Client: The target is a DUF4267 domain-containing protein from Acidimicrobiales.

Target sequence: MSHSRFALWSAGVVGVTRALTGLWFAAAPRRPAETWVGRDDATTLTLVRGIGGRDLAIGAGTLTALVRGDAVWPGLAASVASDLSDAVSGVVSLSGEHRTKTLAYAGGFTAIGAGALASALADRR

Starting nanobody: QVQLQESGGGLVQAGGSLRLSCAASGRTSGILIMAWFRQTPGKEREFVAAIALDLGATLYADSVKGRLTISRGNAKNTVSLQMNVLKPDDTAVYYCAALVVEASGFGIYWGQGTQVTVSS

Predicted complex (target, then binder):
């Protein structure tokens, strides 16, 4: 698989995944809040909505770049940074089951995203 | 601007089936994702299912997986929610939502909702 096709396919997957989950978290944050933090008070729901908005912006922005034929690496970079930030936040602030879940998902997305980003950067010229 | 119209709601007995539809009109060329959410009075909105129109990728809430199916409808920019083995807990107003790319960013549009009532 050429680096160009891998980078474009990866941007599609990352963009769709983030846009779907972003829309979910922003519009219906209770289940995500329970899963990730173990709380569903108003402050927690507000922060989860904010995370949803972030992911939605990254996902929609990445998909927009993809369909317009623009560079996809900025969206991929933002995606990696946000997943890494989530993983670090989970390690620092959460414990037990919620820490494990956050690290597994955010860490996994970071690793996948890093591979996609590396491919996109290699193909920039 | 995008406008969404839900249809197909109604009253059904537990164990029954219902098919919801959502049709988008207006500036529909930028629609990336269509989704279903639901809300019961006194409860917060729940995610049900979403589909990325170009790739066909889907996402489901755990509570509906295996019973409810989102798919693209027969008409362009239409999605359906096939609801099988309905339970009283599925009683809610079901809302269609769309994520749309626009010139200056993106927008999220909502339908008016359609009532689904599942009697025991």
């Amino acid at each position: 698989m050429s680096h160009s096709r891998f980078a474009l396919w990866s941007a599609g997957v990352v963009g769709v995944t983030r846009a779907l989950t972003g829309l979910w978290f922003a519009a219906a944050p209770r289940r995500p809040a329970e899963t990730w933090v173990g709380r569903d008070d108003a402050t927690t729901l507000t922060l989860v909505r904010g995370i949803g908005g972030r992911d939605l912006a990254i996902g929609a922005g990445t998909l927009t770049a993809l369909v317009r034929g623009d560079a996809v690496w900025p969206g991929l970079a933002a995606s990696v940074a946000s997943d890494l930030s989530d993983a670090v936040s989970g390690v620092v602030s959460l414990s037990g089951e919620h820490r494990t879940k956050t690290l597994a998902y955010a860490g996994g997305f970071t690793a996948i995203g890093a591979g996609a980003l590396a491919s996109a950067l290699a193909d920039r010229r | 601007q995008v406008q969404l119209q839900e249809s197909g709601g109604g009253l059904v007995q537990a164990g029954g089936s219902l098919r919801l539809s959502c049709a988008a009109s207006g500036r529909t060329s930028g629609i990336l994702i269509m989704a279903w959410f639901r809300q019961t009075p006194g409860k917060e909105r729940e995610f049900v299912a979403a589909i990325a129109l170009d790739l066909g990728a889907t996402l489901y809430a755990d509570s509906v997986k295996g019973r409810l199916t989102i798919s693209r409808g027969n008409a362009k920019n239409t999605v359906s929610l096939q609801m099988n083995v309905l339970k009283p807990d599925d009683t809610a107003v079901y809302y269609c939502a769309a994520l749309v790319v626009e010139a200056s960013g993106f927008g999220i549009y909502w339908g008016q909702g359609t009532q689904v009532t599942v009697s025991s």

Consultant: Every structure and every effect on binding here is computed, not measured.

Client: Numbering sequentially along each chain, is predicted binding lower or higher after the binder mutation I33K?

Consultant: Much lower, with no reliable pose. Ile33, in CDR1, rests against the target's Ala19 and Leu20. Lysine would bring a charge into that nonpolar patch, probably with nothing to compensate for burying it.

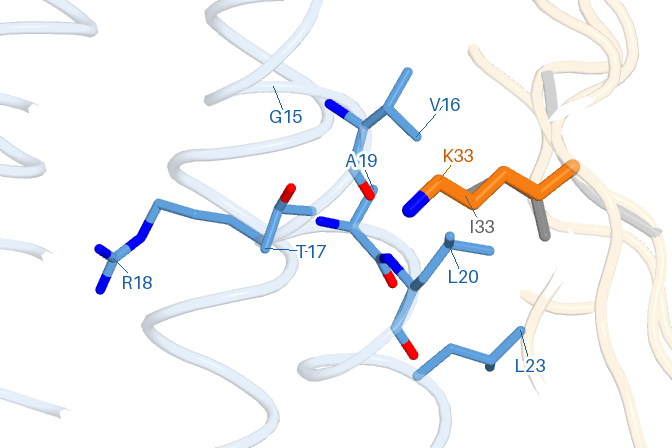
I33K laid onto the earlier pose near target Ala19 and Leu20, with the old side chain gray, the new one orange and target residues blue. Each close-up shows one of several predicted models, with close polar atoms joined by dashes; the discussion ignores those that don't recur across predictions.

Client: What is the expected outcome of G56T relative to the incumbent?

Consultant: Likely comparable, so the starting design stays. Neither glycine nor threonine at this CDR2 position makes a lasting contact with the target.

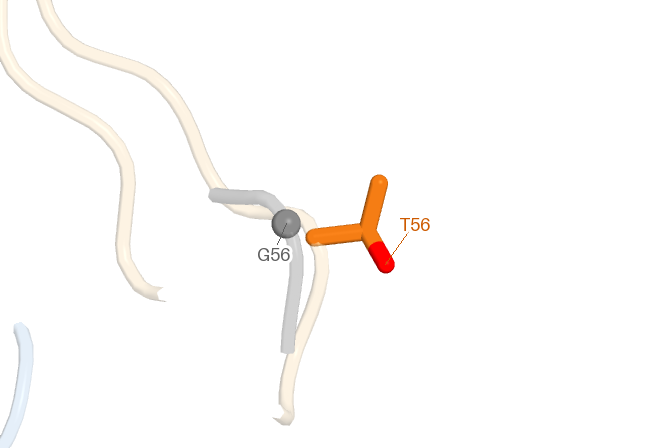
G56T, with no target residue near enough to draw.

Client: If we swap in A35Y, does the binder hold on any differently?

Consultant: Yes, it is predicted to lose hold badly, and no dependable pose emerges. Ala35, in CDR1, only grazes the target's Leu23. A tyrosine ring probably needs far more room than this spot offers.

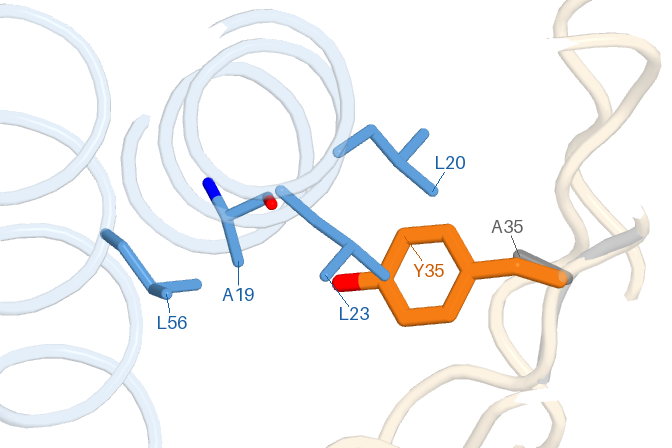
A35Y laid onto the earlier pose near target Ala19, Leu20, Leu23 and Leu56.

Client: Is binding lower or higher after A52L?

Consultant: Lower, by prediction. Ala52, in CDR2, sits against the target's Val16, while leucine also reaches Leu20 and Leu63. The binder's Ile33 picks up target Leu23, but its Phe37 loses that residue and its Leu55 loses Val16. The extra bulk seems to disturb the surrounding fit, so we keep alanine.

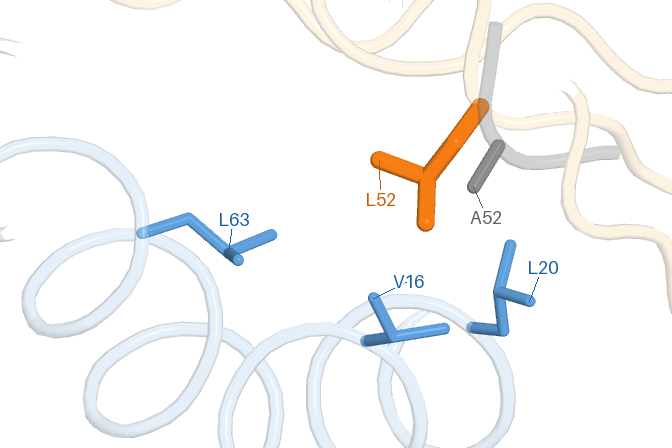
A52L beside target Val16, Leu20 and Leu63.

Client: How is the binder's A57G expected to compare with the incumbent?

Consultant: Likely improved, and this mutant becomes the incumbent. Ala57, in CDR2, brushes the target's Val16 and Leu20, whereas glycine brushes only Leu20. The contacts don't explain the gain, though losing the methyl group may let the loop settle more comfortably.

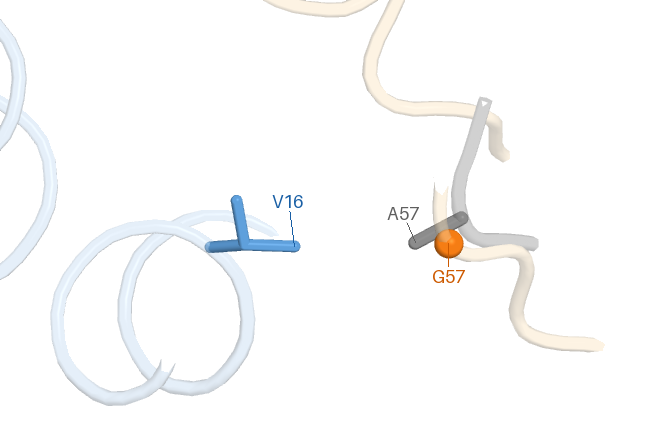
A57G near target Val16.

Client: With Gly57 in place, does G56I change the binder's hold?

Consultant: Not really; the modelled hold is as before. Glycine and isoleucine both just skim the target's Val16. The binder's Leu55 gains a contact with target Leu66, to no evident benefit, and the binder keeps Gly56.

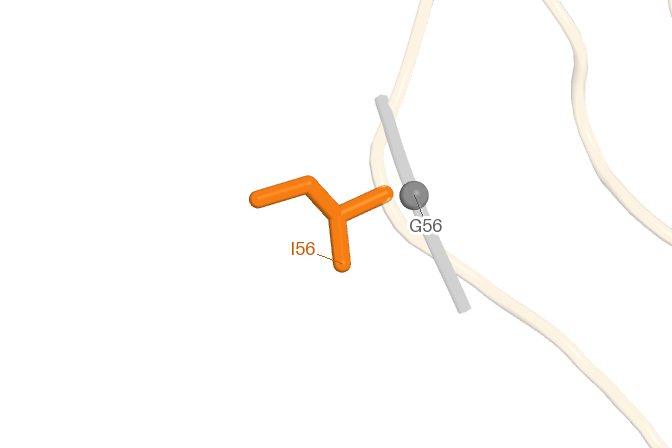
G56I, with no target residue close enough to show.

Client: On this Gly57 background, is binding lower or higher after A52L?

Consultant: Far lower in the prediction. Alanine lies against the target's Val16, but with leucine the complex has no trustworthy pose. Leucine has now hurt on both backgrounds, which suggests that the space at position 52 suits a small side chain.

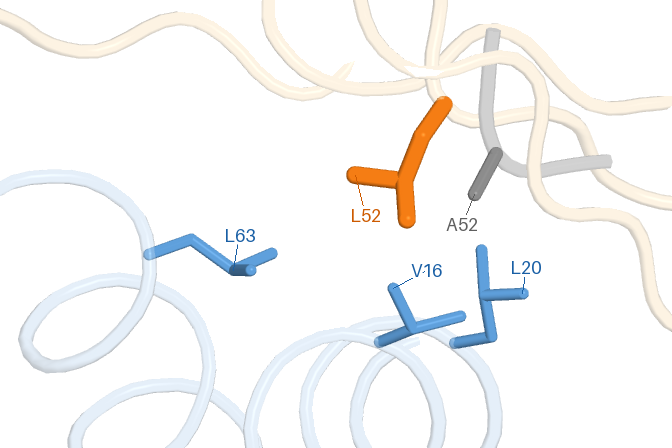
A52L on the Gly57 background, near target Val16, Leu20 and Leu63.

Client: What do you expect from T58V against the incumbent?

Consultant: Likely comparable binding, so Thr58 stays. Valine has a similar shape, with a methyl in place of the hydroxyl, and both make only glancing contact from CDR2 with the target's Leu20. The hydroxyl appears dispensable.

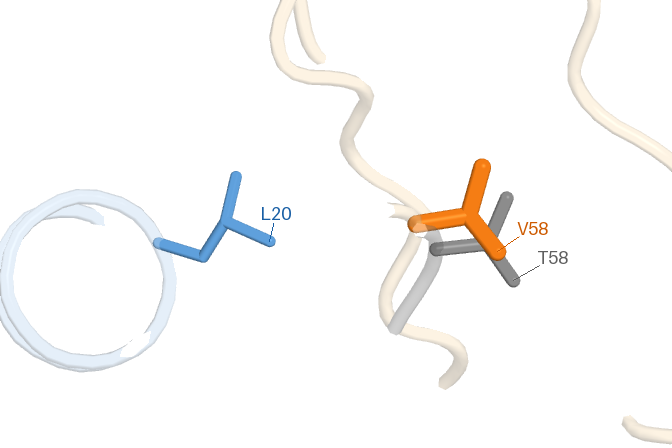
T58V next to target Leu20.

Client: Does the A103P mutant hold on any differently?

Consultant: No, its predicted hold is about the same. Neither alanine nor proline at this CDR3 position stays in touch with the target. The loop seems to tolerate proline's backbone constraint without profiting from it, and we retain Ala103.

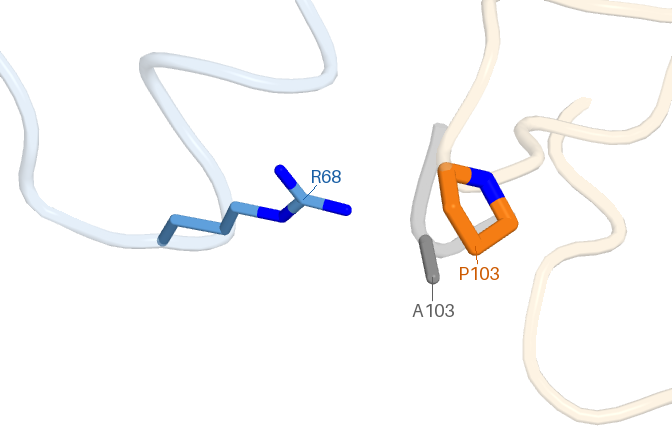
A103P with target Arg68.

Client: Is binding lower or higher after L99V?

Consultant: Predicted to be higher, making this the new incumbent. Leu99, in CDR3, leans on the target's Leu56. Valine keeps that contact and adds target Leu23, while the binder's Ala50 now meets target Leu20. A shorter side chain that is still hydrophobic may let the two surfaces nest more closely.

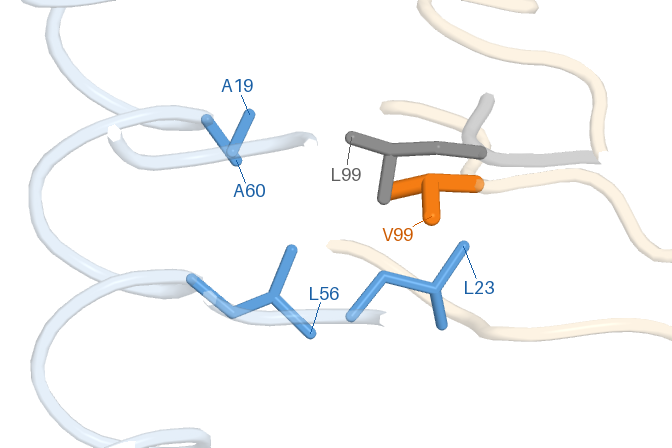
L99V among target Ala19, Leu23, Leu56 and Ala60.

Client: With Gly57 and Val99 carried forward, what is the expected outcome of V101N?

Consultant: Likely comparable to the incumbent, which keeps Val101. Both valine and asparagine at this CDR3 position lie against the target's Thr64. Threonine is partly polar, which may be why either kind of neighbour is acceptable.

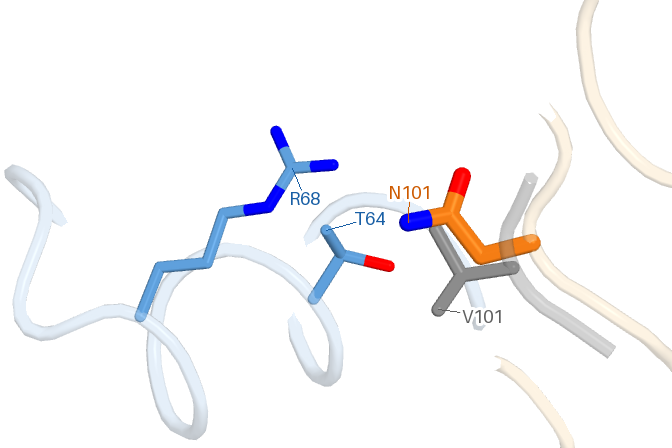
V101N near target Thr64 and Arg68.

Client: If we swap in L59F, does the hold change?

Consultant: Yes, the computed hold weakens, so Leu59 stays. This CDR2 leucine fits against the target's Leu20, Thr21 and Trp24, and phenylalanine touches the same residues. The contacts alone don't account for the drop; perhaps a flat, rigid ring matches this surface less well than a branched chain.

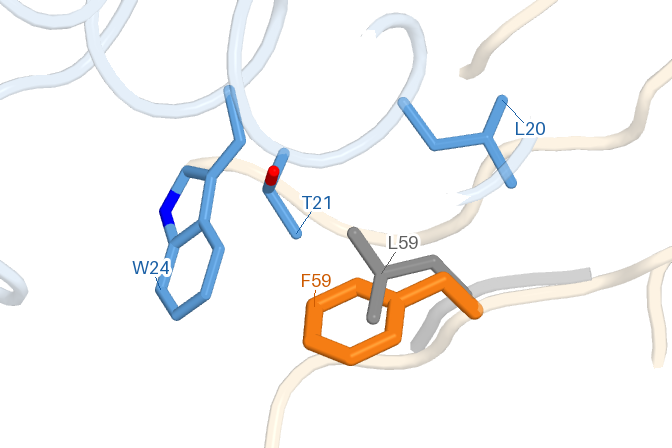
L59F against target Leu20, Thr21 and Trp24.

Client: Is binding lower or higher after T58N?

Consultant: Neither; it is predicted to be essentially the same, and threonine remains. Asparagine, like threonine, only brushes the target's Leu20, although the binder's Ala50 loses its contact with that leucine. Taken with the valine mutant, this suggests that polarity matters little at position 58.

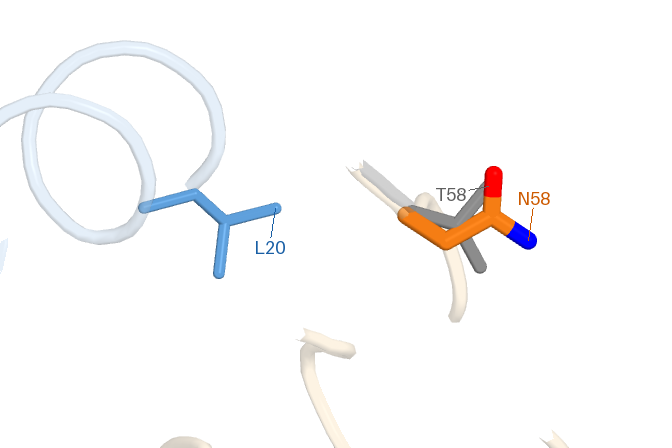
T58N next to target Leu20.

Client: How should L55Y fare relative to the incumbent?

Consultant: Likely about as well, so we keep Leu55. This CDR2 leucine covers the target's Gly12 and Val16, whereas tyrosine retains only Val16. The position seems to have room for a ring, and the Gly12 contact looks expendable.

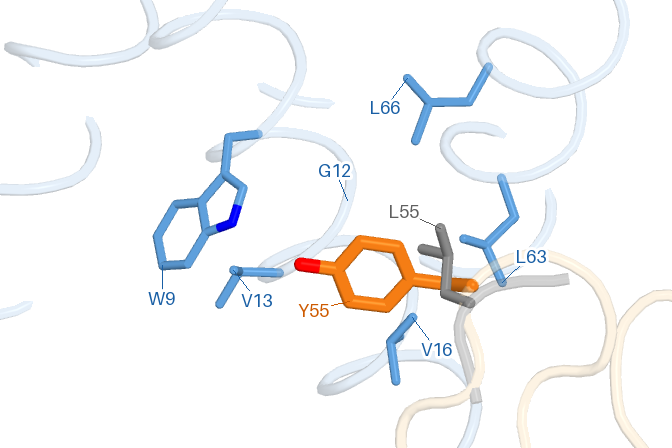
L55Y near target Trp9, Gly12, Val16 and Leu66.

Client: Does swapping in I108M alter the binder's grip?

Consultant: Not appreciably in the model, and Ile108 stays. From CDR3, isoleucine touches the target's Leu23 and Leu56, while methionine touches just Leu23. Methionine is also nonpolar, which may preserve enough of the packing.

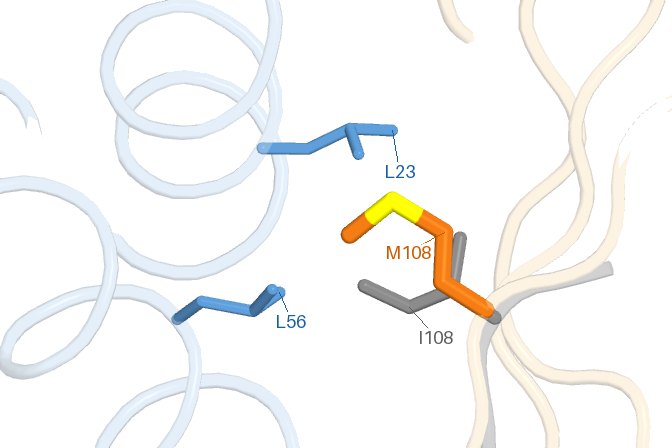
I108M beside target Leu23 and Leu56.

Client: Is binding lower or higher after F106H?

Consultant: Neither; the prediction is much the same, so Phe106 is retained. In CDR3, its ring rests on the target's Leu56 and Ala57. Histidine meets target Ala60 instead, and the binder's Ala50 loses target Leu20. A smaller, more polar ring apparently finds an adequate alternative fit.

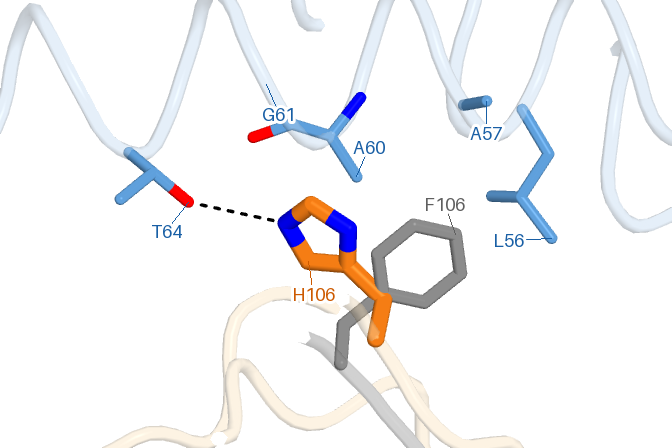
F106H near target Leu56, Ala57 and Ala60.

Client: Which design comes out best overall?

Consultant: The one carrying A57G and L99V. It is predicted to bind far better than the starting nanobody, and its interface is modelled with confidence.

Final sequence: QVQLQESGGGLVQAGGSLRLSCAASGRTSGILIMAWFRQTPGKEREFVAAIALDLGGTLYADSVKGRLTISRGNAKNTVSLQMNVLKPDDTAVYYCAAVVVEASGFGIYWGQGTQVTVSS

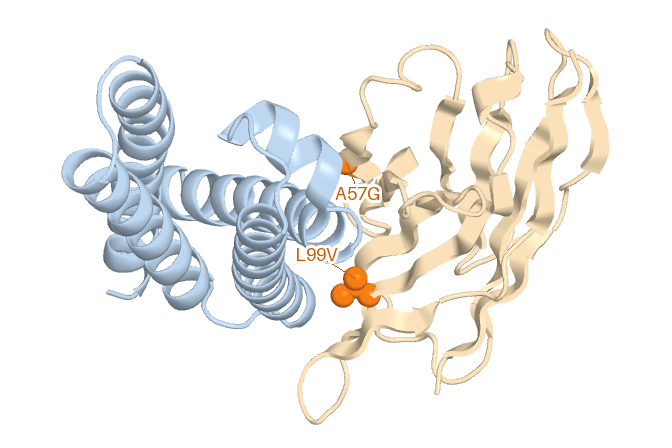
The whole final complex, with the target pale blue, the binder pale orange and the side chains that differ from the start as orange spheres.

Client: What does this target want from a binder?

Consultant: The predictions favor a close, nonpolar fit against its helices. The binder's Ile33, Ala50, Ala52, Leu55 and Leu59 cover the target stretch that includes Val16, Ala19, Leu20 and Trp24. Its Val99 and Ile108 span target Leu23 and Leu56, and Phe106 adds to the packing on Leu56.

The framework also takes part, though no mutant tests it. The binder's Phe37, Phe47 and Trp110 lie against target Leu23, Trp24 and Ala27, respectively. Its Arg45 hydrogen-bonds to the backbone of target Ala27, and its Glu44 forms a salt bridge with target Arg30.

Within the binder, the predictions favor a hydrophobic residue at 33, small ones at 35 and 52, glycine at 57, leucine at 59 and valine at 99. Positions 55, 56, 58, 101, 103, 106 and 108 accept the substitutions tried without a clear gain. What to avoid, on this computed evidence, is lysine at 33 and added bulk at 35, 52 or 59. Both predicted gains come from making a side chain smaller, so a good fit appears to matter more here than extra hydrophobic surface.